The surface this binder covers has two parts: a sheet with an exposed edge and a patch of aromatic and aliphatic side chains, and a neighboring helix with a more polar face. It belongs to a DUF7718 domain-containing protein from Streptomycetaceae.

Target sequence: MANNSNKRRSRLVDMGETPPKAVYRPPRVPPAEQWDFDIACSDQDLLRVRLRTYRNKIVDYAVMQMTSDYGTWEEVARIDCCGGTIHRHLFGRSGTVLLDHDLIRDIPERDGAWDVVHDSYEGALNEMQNNWEDNLRRWRCG

The starting minibinder, 65 residues long: EKYRYKVEIESINKKTGKPSPIIIDGPYFYYPKDDIEKKVRRFLKLAFGDDFDIIDAEFYLEPIE

Folding the sequences together gives this model.
Amino acid sequence: MANNSNKRRSRLVDMGETPPKAVYRPPRVPPAEQWDFDIACSDQDLLRVRLRTYRNKIVDYAVMQMTSDYGTWEEVARIDCCGGTIHRHLFGRSGTVLLDHDLIRDIPERDGAWDVVHDSYEGALNEMQNNWEDNLRRWRCG
Amino acid sequence: EKYRYKVEIESINKKTGKPSPIIIDGPYFYYPKDDIEKKVRRFLKLAFGDDFDIIDAEFYLEPIE
Repeated sequence: MANNSNKRRSRLVDMGETPPKAVYRPPRVPPAEQWDFDIACSDQDLLRVRLRTYRNKIVDYAVMQMTSDYGTWEEVARIDCCGGTIHRHLFGRSGTVLLDHDLIRDIPERDGAWDVVHDSYEGALNEMQNNWEDNLRRWRCG
Repeated sequence: EKYRYKVEIESINKKTGKPSPIIIDGPYFYYPKDDIEKKVRRFLKLAFGDDFDIIDAEFYLEPIE
């Protein structure tokens, strides 16, 4: 009853012809439509969001927490889909990396990848909206 | 025909009850003007769902070509 020999992963055991593991990439031809927007958290704090949509699905996103520090916007935290995973970053002042690629969920290579990305967006946005003050406090102390 | 758009949205975050203004600043679309408004409405539902009460939305569209 094992379907393993019939899955796409069975090609990973073909000697010498497979590339390293493939990572999810959003649609490129035609390219997904890009949407950029800001959501205010305070007078000096915002979430900057980049979305890419394709056929009414969110197929890529980055949710970036930004704070204004002496007239310059600085990145405090980010959740994004780059590199085949949905993951978070936390930063400290001067660009110190406090948390790097903290895994939330793997994105499948092909089947269901769009749905995983699409279904995860609301949770990512909510996490950043709920946690922005804690993220900022860590940014100031790191 | 390409359009540059900006949408300024006054909203209330339903979870917090607080004002949460949203500014969308997009580069352009290759669509008739009517299709741009339809796409923006669909995008708002997709991006914000039911978590925000939209009080007002101002659409600023200018053709690029």

All structures and binding effects here are computed from a model's view of the interface, not measured.

At the start, the binder's second strand pairs with the backbone of target Asp36, Asp38 and Ala40, while its helix lies over target Trp35 and Phe37. Each trial alters the parent sequence, meaning the best design so far, and its substitutions carry forward only if the prediction improves.

Trial 1 is p.Asn13Val + p.Asp25Met + p.Phe43Glu. Binder Asn13 grazes target Gln129, Asp25 pairs with target Asp36, and Phe43 reaches from the helix to target Trp35, Phe37 and Leu51. The short version: likely worse binding. No reliable pose emerges. A charge in that hydrophobic patch is a plausible cause, though the substitutions cannot be separated.

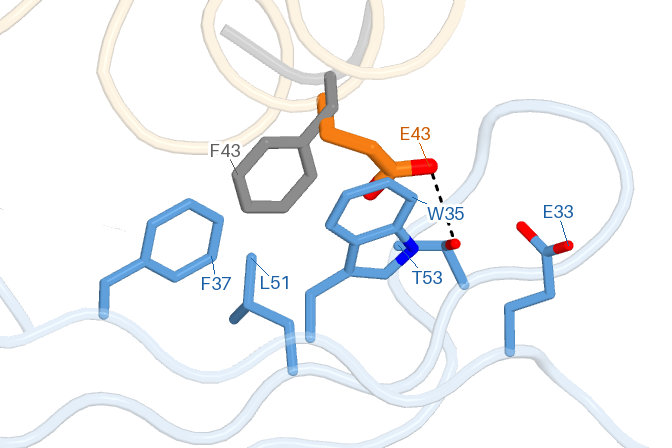
Binder p.Phe43Glu near target Trp35, Phe37 and Leu51, with the old side chain gray, the new one orange and target residues blue. Here and below, any dashes link polar atoms that lie close in one sampled model; the text goes by what most predictions agree on, which may be fewer bonds.

Trial 2 is p.Ile23Val + p.Gly26Gln + p.Ile55Leu. Of these strand residues, only Ile23 has a steady contact, pairing with target Asp38. The binder is predicted to gain affinity, and this becomes the parent sequence. Val23 keeps the pairing and Leu55 stays off the interface, while Gln26 hydrogen-bonds to the backbone of target Gln34 and rests on target Trp35. Those added contacts are the likeliest explanation, although Gln26 is not tested alone.

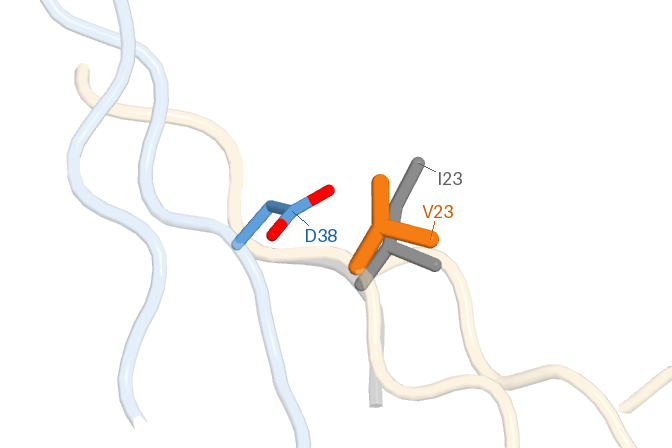
Binder p.Ile23Val beside target Asp38.

Trial 3 is p.Lys15Asn + p.Phe43Met + p.Phe48Trp. Loop residue Lys15 brushes target Asn126, Phe43 covers its hydrophobic patch, and Phe48, also helical, meets target Phe37, Ile39 and Leu125. Engagement with the target likely fades. Asn15 remains marginal, Met43 loses target Leu51, Trp48 loses target Leu125, and binder Gln26 slips off target Trp35. Shape seems to matter as well as hydrophobicity.

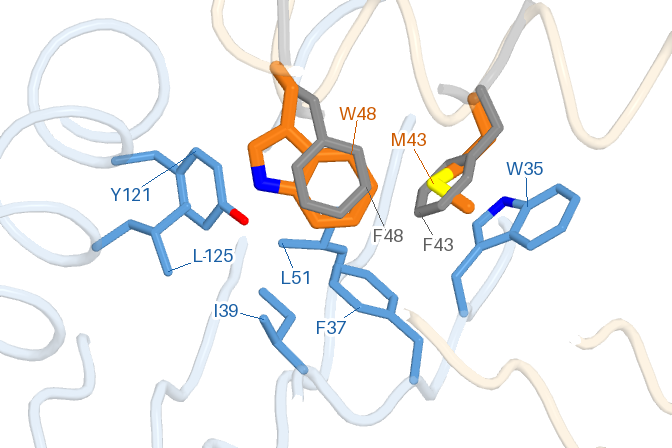
Binder p.Phe43Met + p.Phe48Trp among target Trp35, Phe37, Ile39, Leu51 and Leu125.

Trial 4 is p.Gln26Asn + p.Phe48Tyr + p.Asp51Ala. Gln26 holds target Gln34 and Trp35, Phe48 meets target Phe37, Ile39 and Leu125, and loop residue Asp51 sits near the similarly negative target Glu122. In short, binding is likely worse. Tyr48 keeps the packing and Ala51 removes the repulsion, but Asn26 only skims the target strand, suggesting that its shorter side chain lacks the reach.

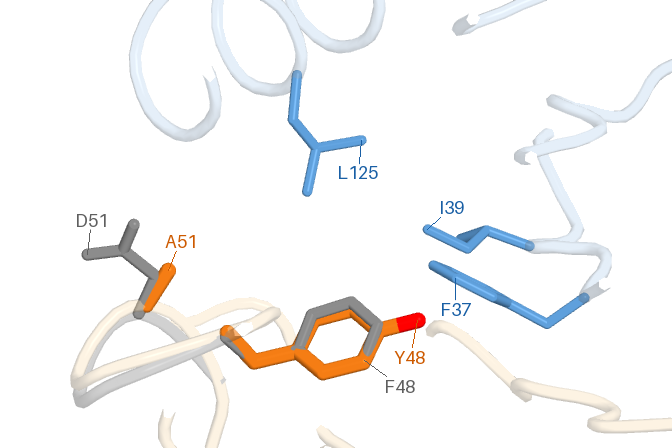
Binder p.Phe48Tyr + p.Asp51Ala with target Phe37, Ile39 and Leu125, the old binder overlaid on the new pose.

Trial 5 changes the helix with p.Lys39Trp + p.Val40Met + p.Arg42Ile. Lys39 forms a salt bridge with target Glu33 and, like Val40, leans on target Trp35; Arg42 grazes target Asn56. Predicted affinity falls below the parent's. Trp39 and Met40 still touch target Trp35, and Ile42 stays peripheral. Binder Ala47 gains target Phe37, but the salt bridge goes and Phe48 leaves target Leu125, losses that may outweigh the gain.

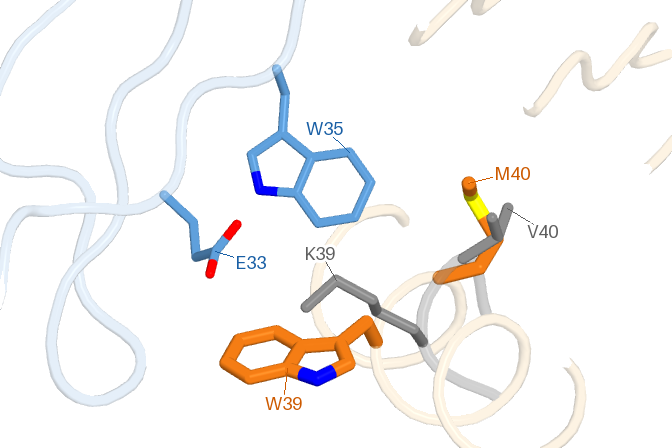
Binder p.Lys39Trp + p.Val40Met beside target Glu33 and Trp35.

Trial 6 is p.Phe52Ala, at a third-strand residue in faint contact with target Ile39 and Gln129. The variant's hold likely weakens. Ala52 makes no steady contact, and binder Asp51 moves away from target Glu122. These contacts explain little; perhaps the ring supports the binder's own fold.

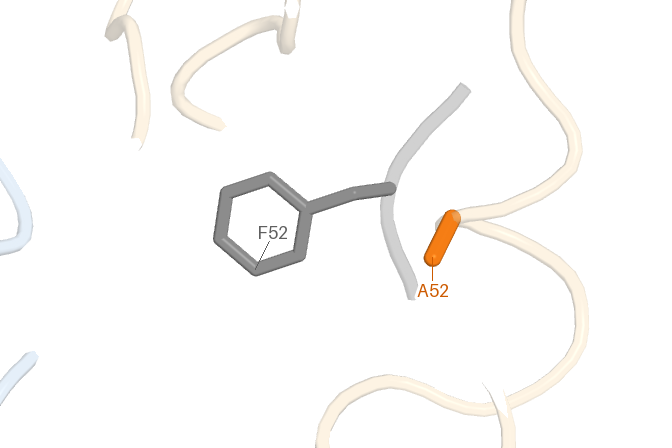
Binder p.Phe52Ala, the old binder overlaid on the new pose, with no target residue close enough to draw.

Trial 7 is p.Phe48Thr, replacing the ring that lies against target Phe37, Ile39 and Leu125. The verdict is likely better binding, so Thr48 joins the parent sequence. It has no steady target contact itself, but binder Ala47 now reaches target Phe37 and binder Phe52 settles on target Ile39. A smaller residue here apparently lets its neighbors fit more closely.

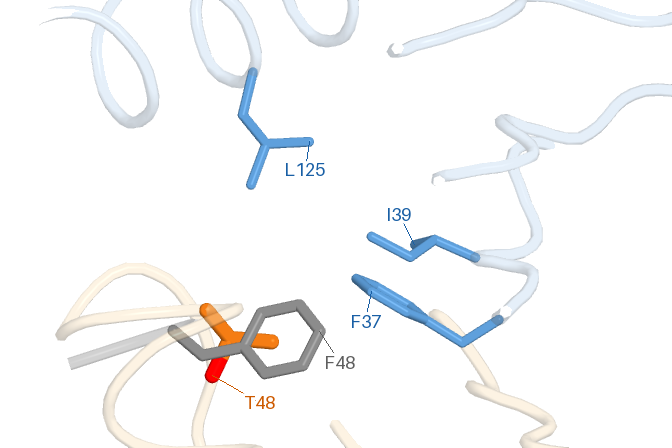
Binder p.Phe48Thr with target Phe37, Ile39 and Leu125.

Trial 8 is p.Phe43Trp, enlarging the ring over target Trp35, Phe37 and Leu51. The binder is expected to lose affinity. Trp43 touches target Glu33 and Trp35 but gives up the other two partners, probably because the indole is too large for the spot that phenylalanine fills.

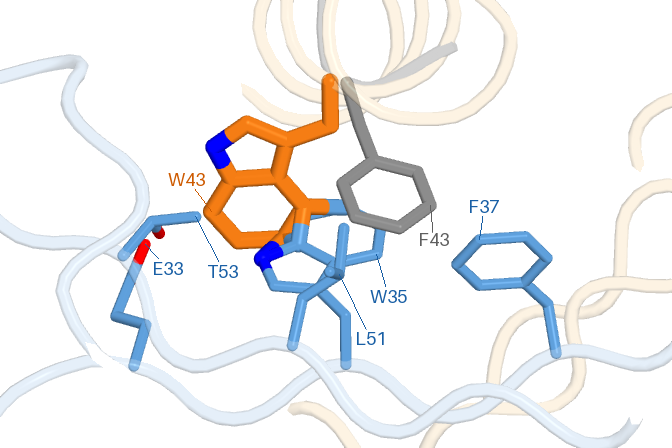
Binder p.Phe43Trp among target Glu33, Trp35, Phe37 and Leu51.

Trial 9 is p.Ser20Val, at a loop serine that hydrogen-bonds to the backbone of target Ala40. Engagement likely diminishes. Val20 only brushes target Ile39, Ala40 and Gln129, and binder Phe52 loses target Ile39. The serine hydroxyl, which valine lacks, may pin this end of the strand pairing.

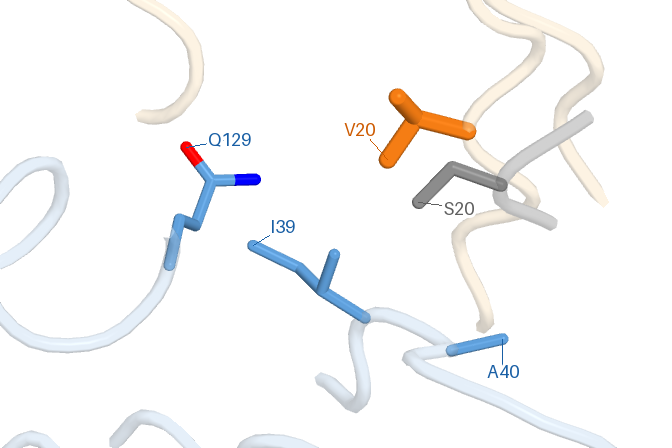
Binder p.Ser20Val near target Ile39, Ala40 and Gln129.

Trial 10 is p.Ile22Glu + p.Leu46Ile. Ile22, on the second strand, rests on target Ile39, while helical Leu46 meets target Thr53 and Ile58. The short version: likely far worse binding. The binder cannot be placed with confidence. Glutamate against a hydrophobic side chain could be responsible, as could a beta-branched residue in the helix.

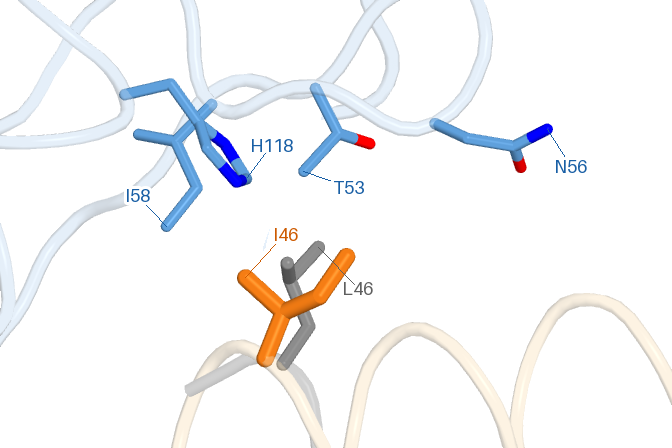
Binder p.Leu46Ile near target Thr53, Asn56 and Ile58.

Trial 11 is p.Ile24Leu + p.Lys45Glu. Strand residue Ile24 lies against target Trp35 and Phe37, and helical Lys45 has no steady partner. Predicted affinity is about level with the parent sequence, which stays. Leu24 keeps both contacts, Glu45 makes none, and binder Ile22 picks up target Phe37. An equally large hydrophobic residue seems acceptable at position 24.

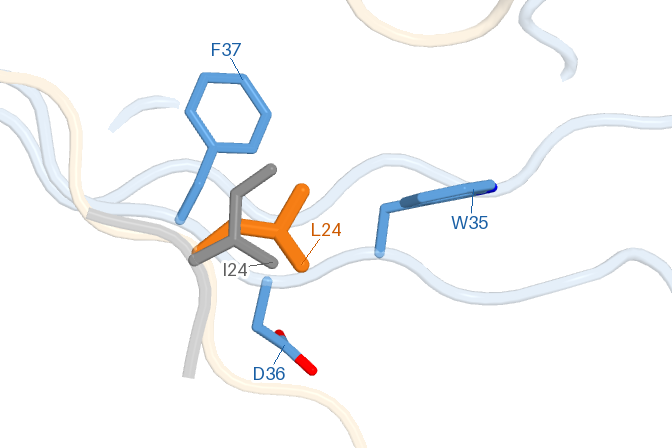
Binder p.Ile24Leu beside target Trp35, Asp36 and Phe37.

Trial 12 is p.Ser20Gly + p.Ile24Thr + p.Asp51Val. Ser20 bonds to target Ala40, Ile24 covers target Trp35 and Phe37, and Asp51 faces target Glu122. Engagement likely drops sharply. Gly20 loses the hydrogen bond, and Thr24 trades target Trp35 for a bond to the backbone of target Asp36. Val51 meets target Glu122 and Leu125, but binder Asp50 now brings its charge near that glutamate while forming a backbone hydrogen bond to it. The losses along the sheet plausibly outweigh the new contacts.

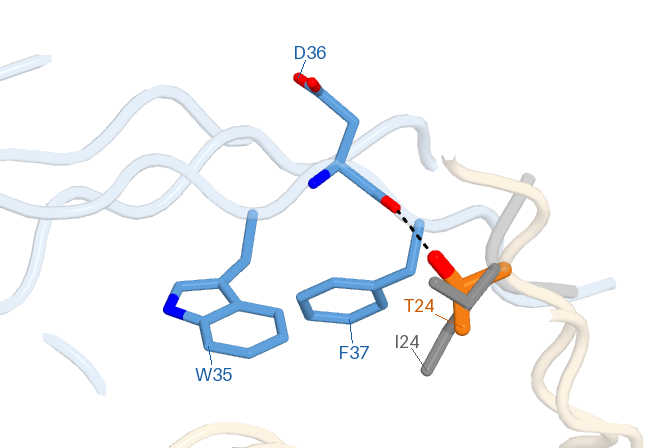
Binder p.Ile24Thr beside target Trp35, Asp36 and Phe37.

Trial 13 is p.Pro21Phe + p.Phe43Trp + p.Ala47Pro. Loop residue Pro21 pairs with target Ala40, Phe43 fills its patch, and Ala47 touches target Phe37 while its backbone bonds to target Tyr121. In short, binding is likely much worse. There is no trustworthy pose to inspect. Trp43 is already unfavorable alone, and proline may distort the helix as well.

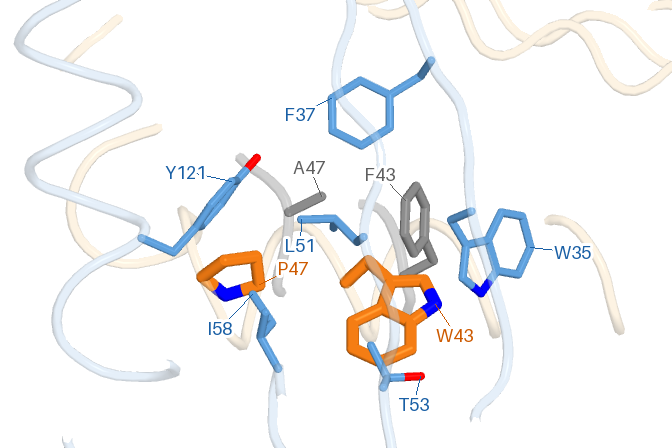
Binder p.Phe43Trp + p.Ala47Pro with target Trp35, Phe37, Leu51 and Tyr121.

Trial 14 is p.Asn13Asp + p.Lys15Arg + p.Ile24Val. First-strand Asn13 hydrogen-bonds to target Gln129, Lys15 grazes target Asn126 and Asn130, and Ile24 spans target Trp35 and Phe37. A loss of affinity is predicted. Arg15 reaches target Gln129 and bonds to target Asn130, but Asp13 loses its hydrogen bond and Val24 loses target Trp35. Either loss could account for the result.

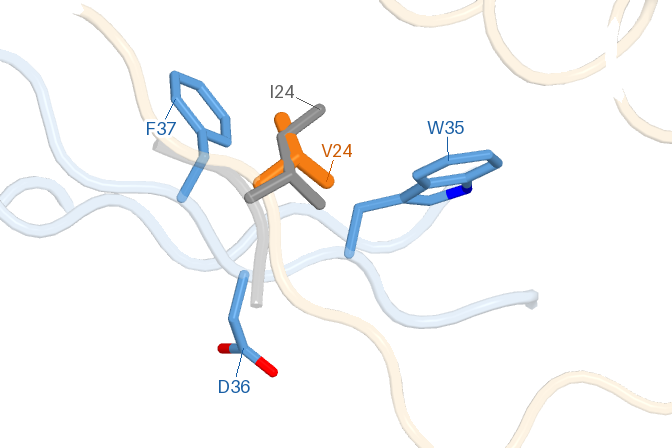
Binder p.Ile24Val beside target Trp35, Asp36 and Phe37.

Trial 15 is p.Lys15Ser + p.Lys33Glu + p.Asp51Trp, all in loops. Lys15 skims target Asn126 and Asn130, Lys33 has no steady partner, and Asp51 lies near target Glu122. Engagement likely intensifies, and all three carry forward. Trp51 spreads over target Tyr121, Glu122 and Leu125, Ser15 bonds to target Glu122, and binder Asn13 and Thr16 add contacts on the same helix. Binder position 33 stays free, while Ser20's hydrogen bond, Lys39's salt bridge and Ile22's contact with target Ile39 lapse. Swapping a repelling charge for a broad ring may drive the gain, but that change is not isolated.

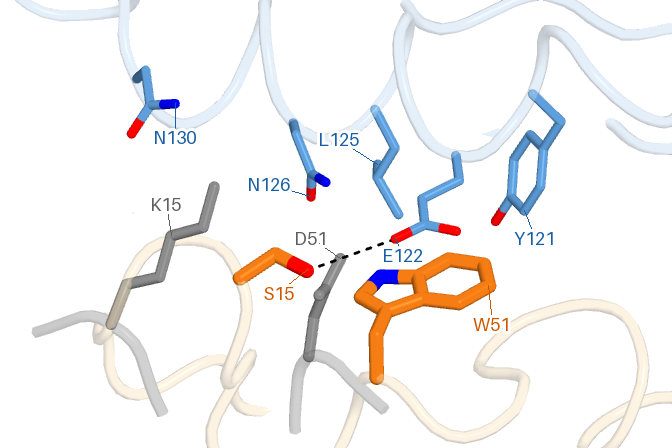
Binder p.Lys15Ser + p.Asp51Trp with target Tyr121, Glu122, Leu125 and Asn126.

Trial 16 is p.Tyr5Leu + p.Asp50Pro. Neither first-strand Tyr5 nor loop residue Asp50 touches the target steadily in the parent sequence. The binder is predicted to gain affinity, and both substitutions stay. Leu5 remains off the interface, while Pro50 rests on target Glu122. The three lapsed contacts return, though binder Asn13 and Thr16 let go of target Asn126, and binder Ser15 of target Glu122. Proline may stiffen the loop while removing a charge near that glutamate, although Leu5 could contribute too.

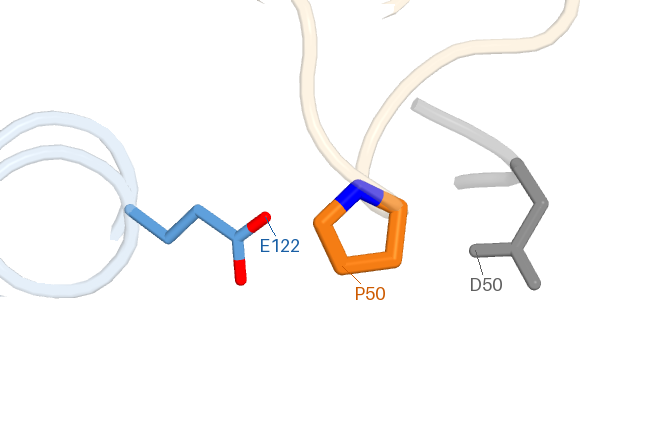
Binder p.Asp50Pro beside target Glu122, the old binder overlaid on the new pose.

The best design combines p.Tyr5Leu + p.Lys15Ser + p.Ile23Val + p.Gly26Gln + p.Lys33Glu + p.Phe48Thr + p.Asp50Pro + p.Asp51Trp + p.Ile55Leu. It has a confidently modelled interface and is predicted to bind far better than the start.

Its sequence: EKYRLKVEIESINKSTGKPSPIVIDQPYFYYPEDDIEKKVRRFLKLATGPWFDILDAEFYLEPIE

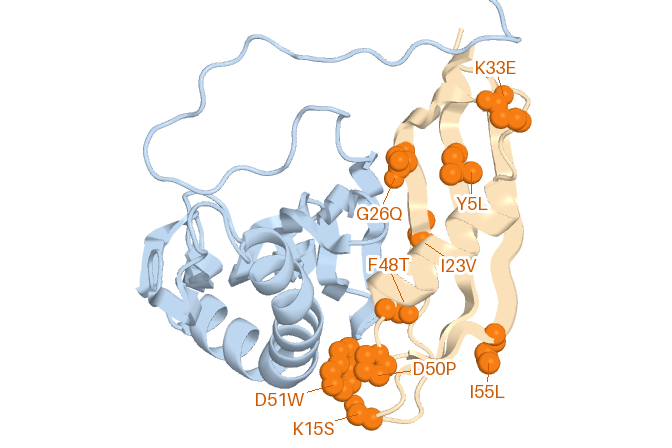
The final complex, target pale blue and binder pale orange, with side chains that differ from the start as orange spheres.

The predictions favor a binder that pairs with the target's sheet edge through the backbone of positions 21 and 23, flanked by hydrogen-bonding side chains: serine at 20 and glutamine at 26. Over target Trp35, Phe37 and Ile39, they favor phenylalanine at binder positions 43 and 52, isoleucine at 22, isoleucine or leucine at 24, and small residues at 47 and 48. Binder Lys39 complements target Glu33, and binder Leu46 covers target Ile58. Against the target helix, the preferred design uses Asn13 for hydrogen bonding and Pro50 and Trp51 for packing.

Single substitutions argue against enlarging binder Phe43, trimming Phe52 to alanine or replacing Ser20 with valine. The combined trials suggest, less firmly, avoiding charges in the hydrophobic patch, proline in the binder's helix, shorter side chains at 24 and 26, and acidic residues facing target Glu122.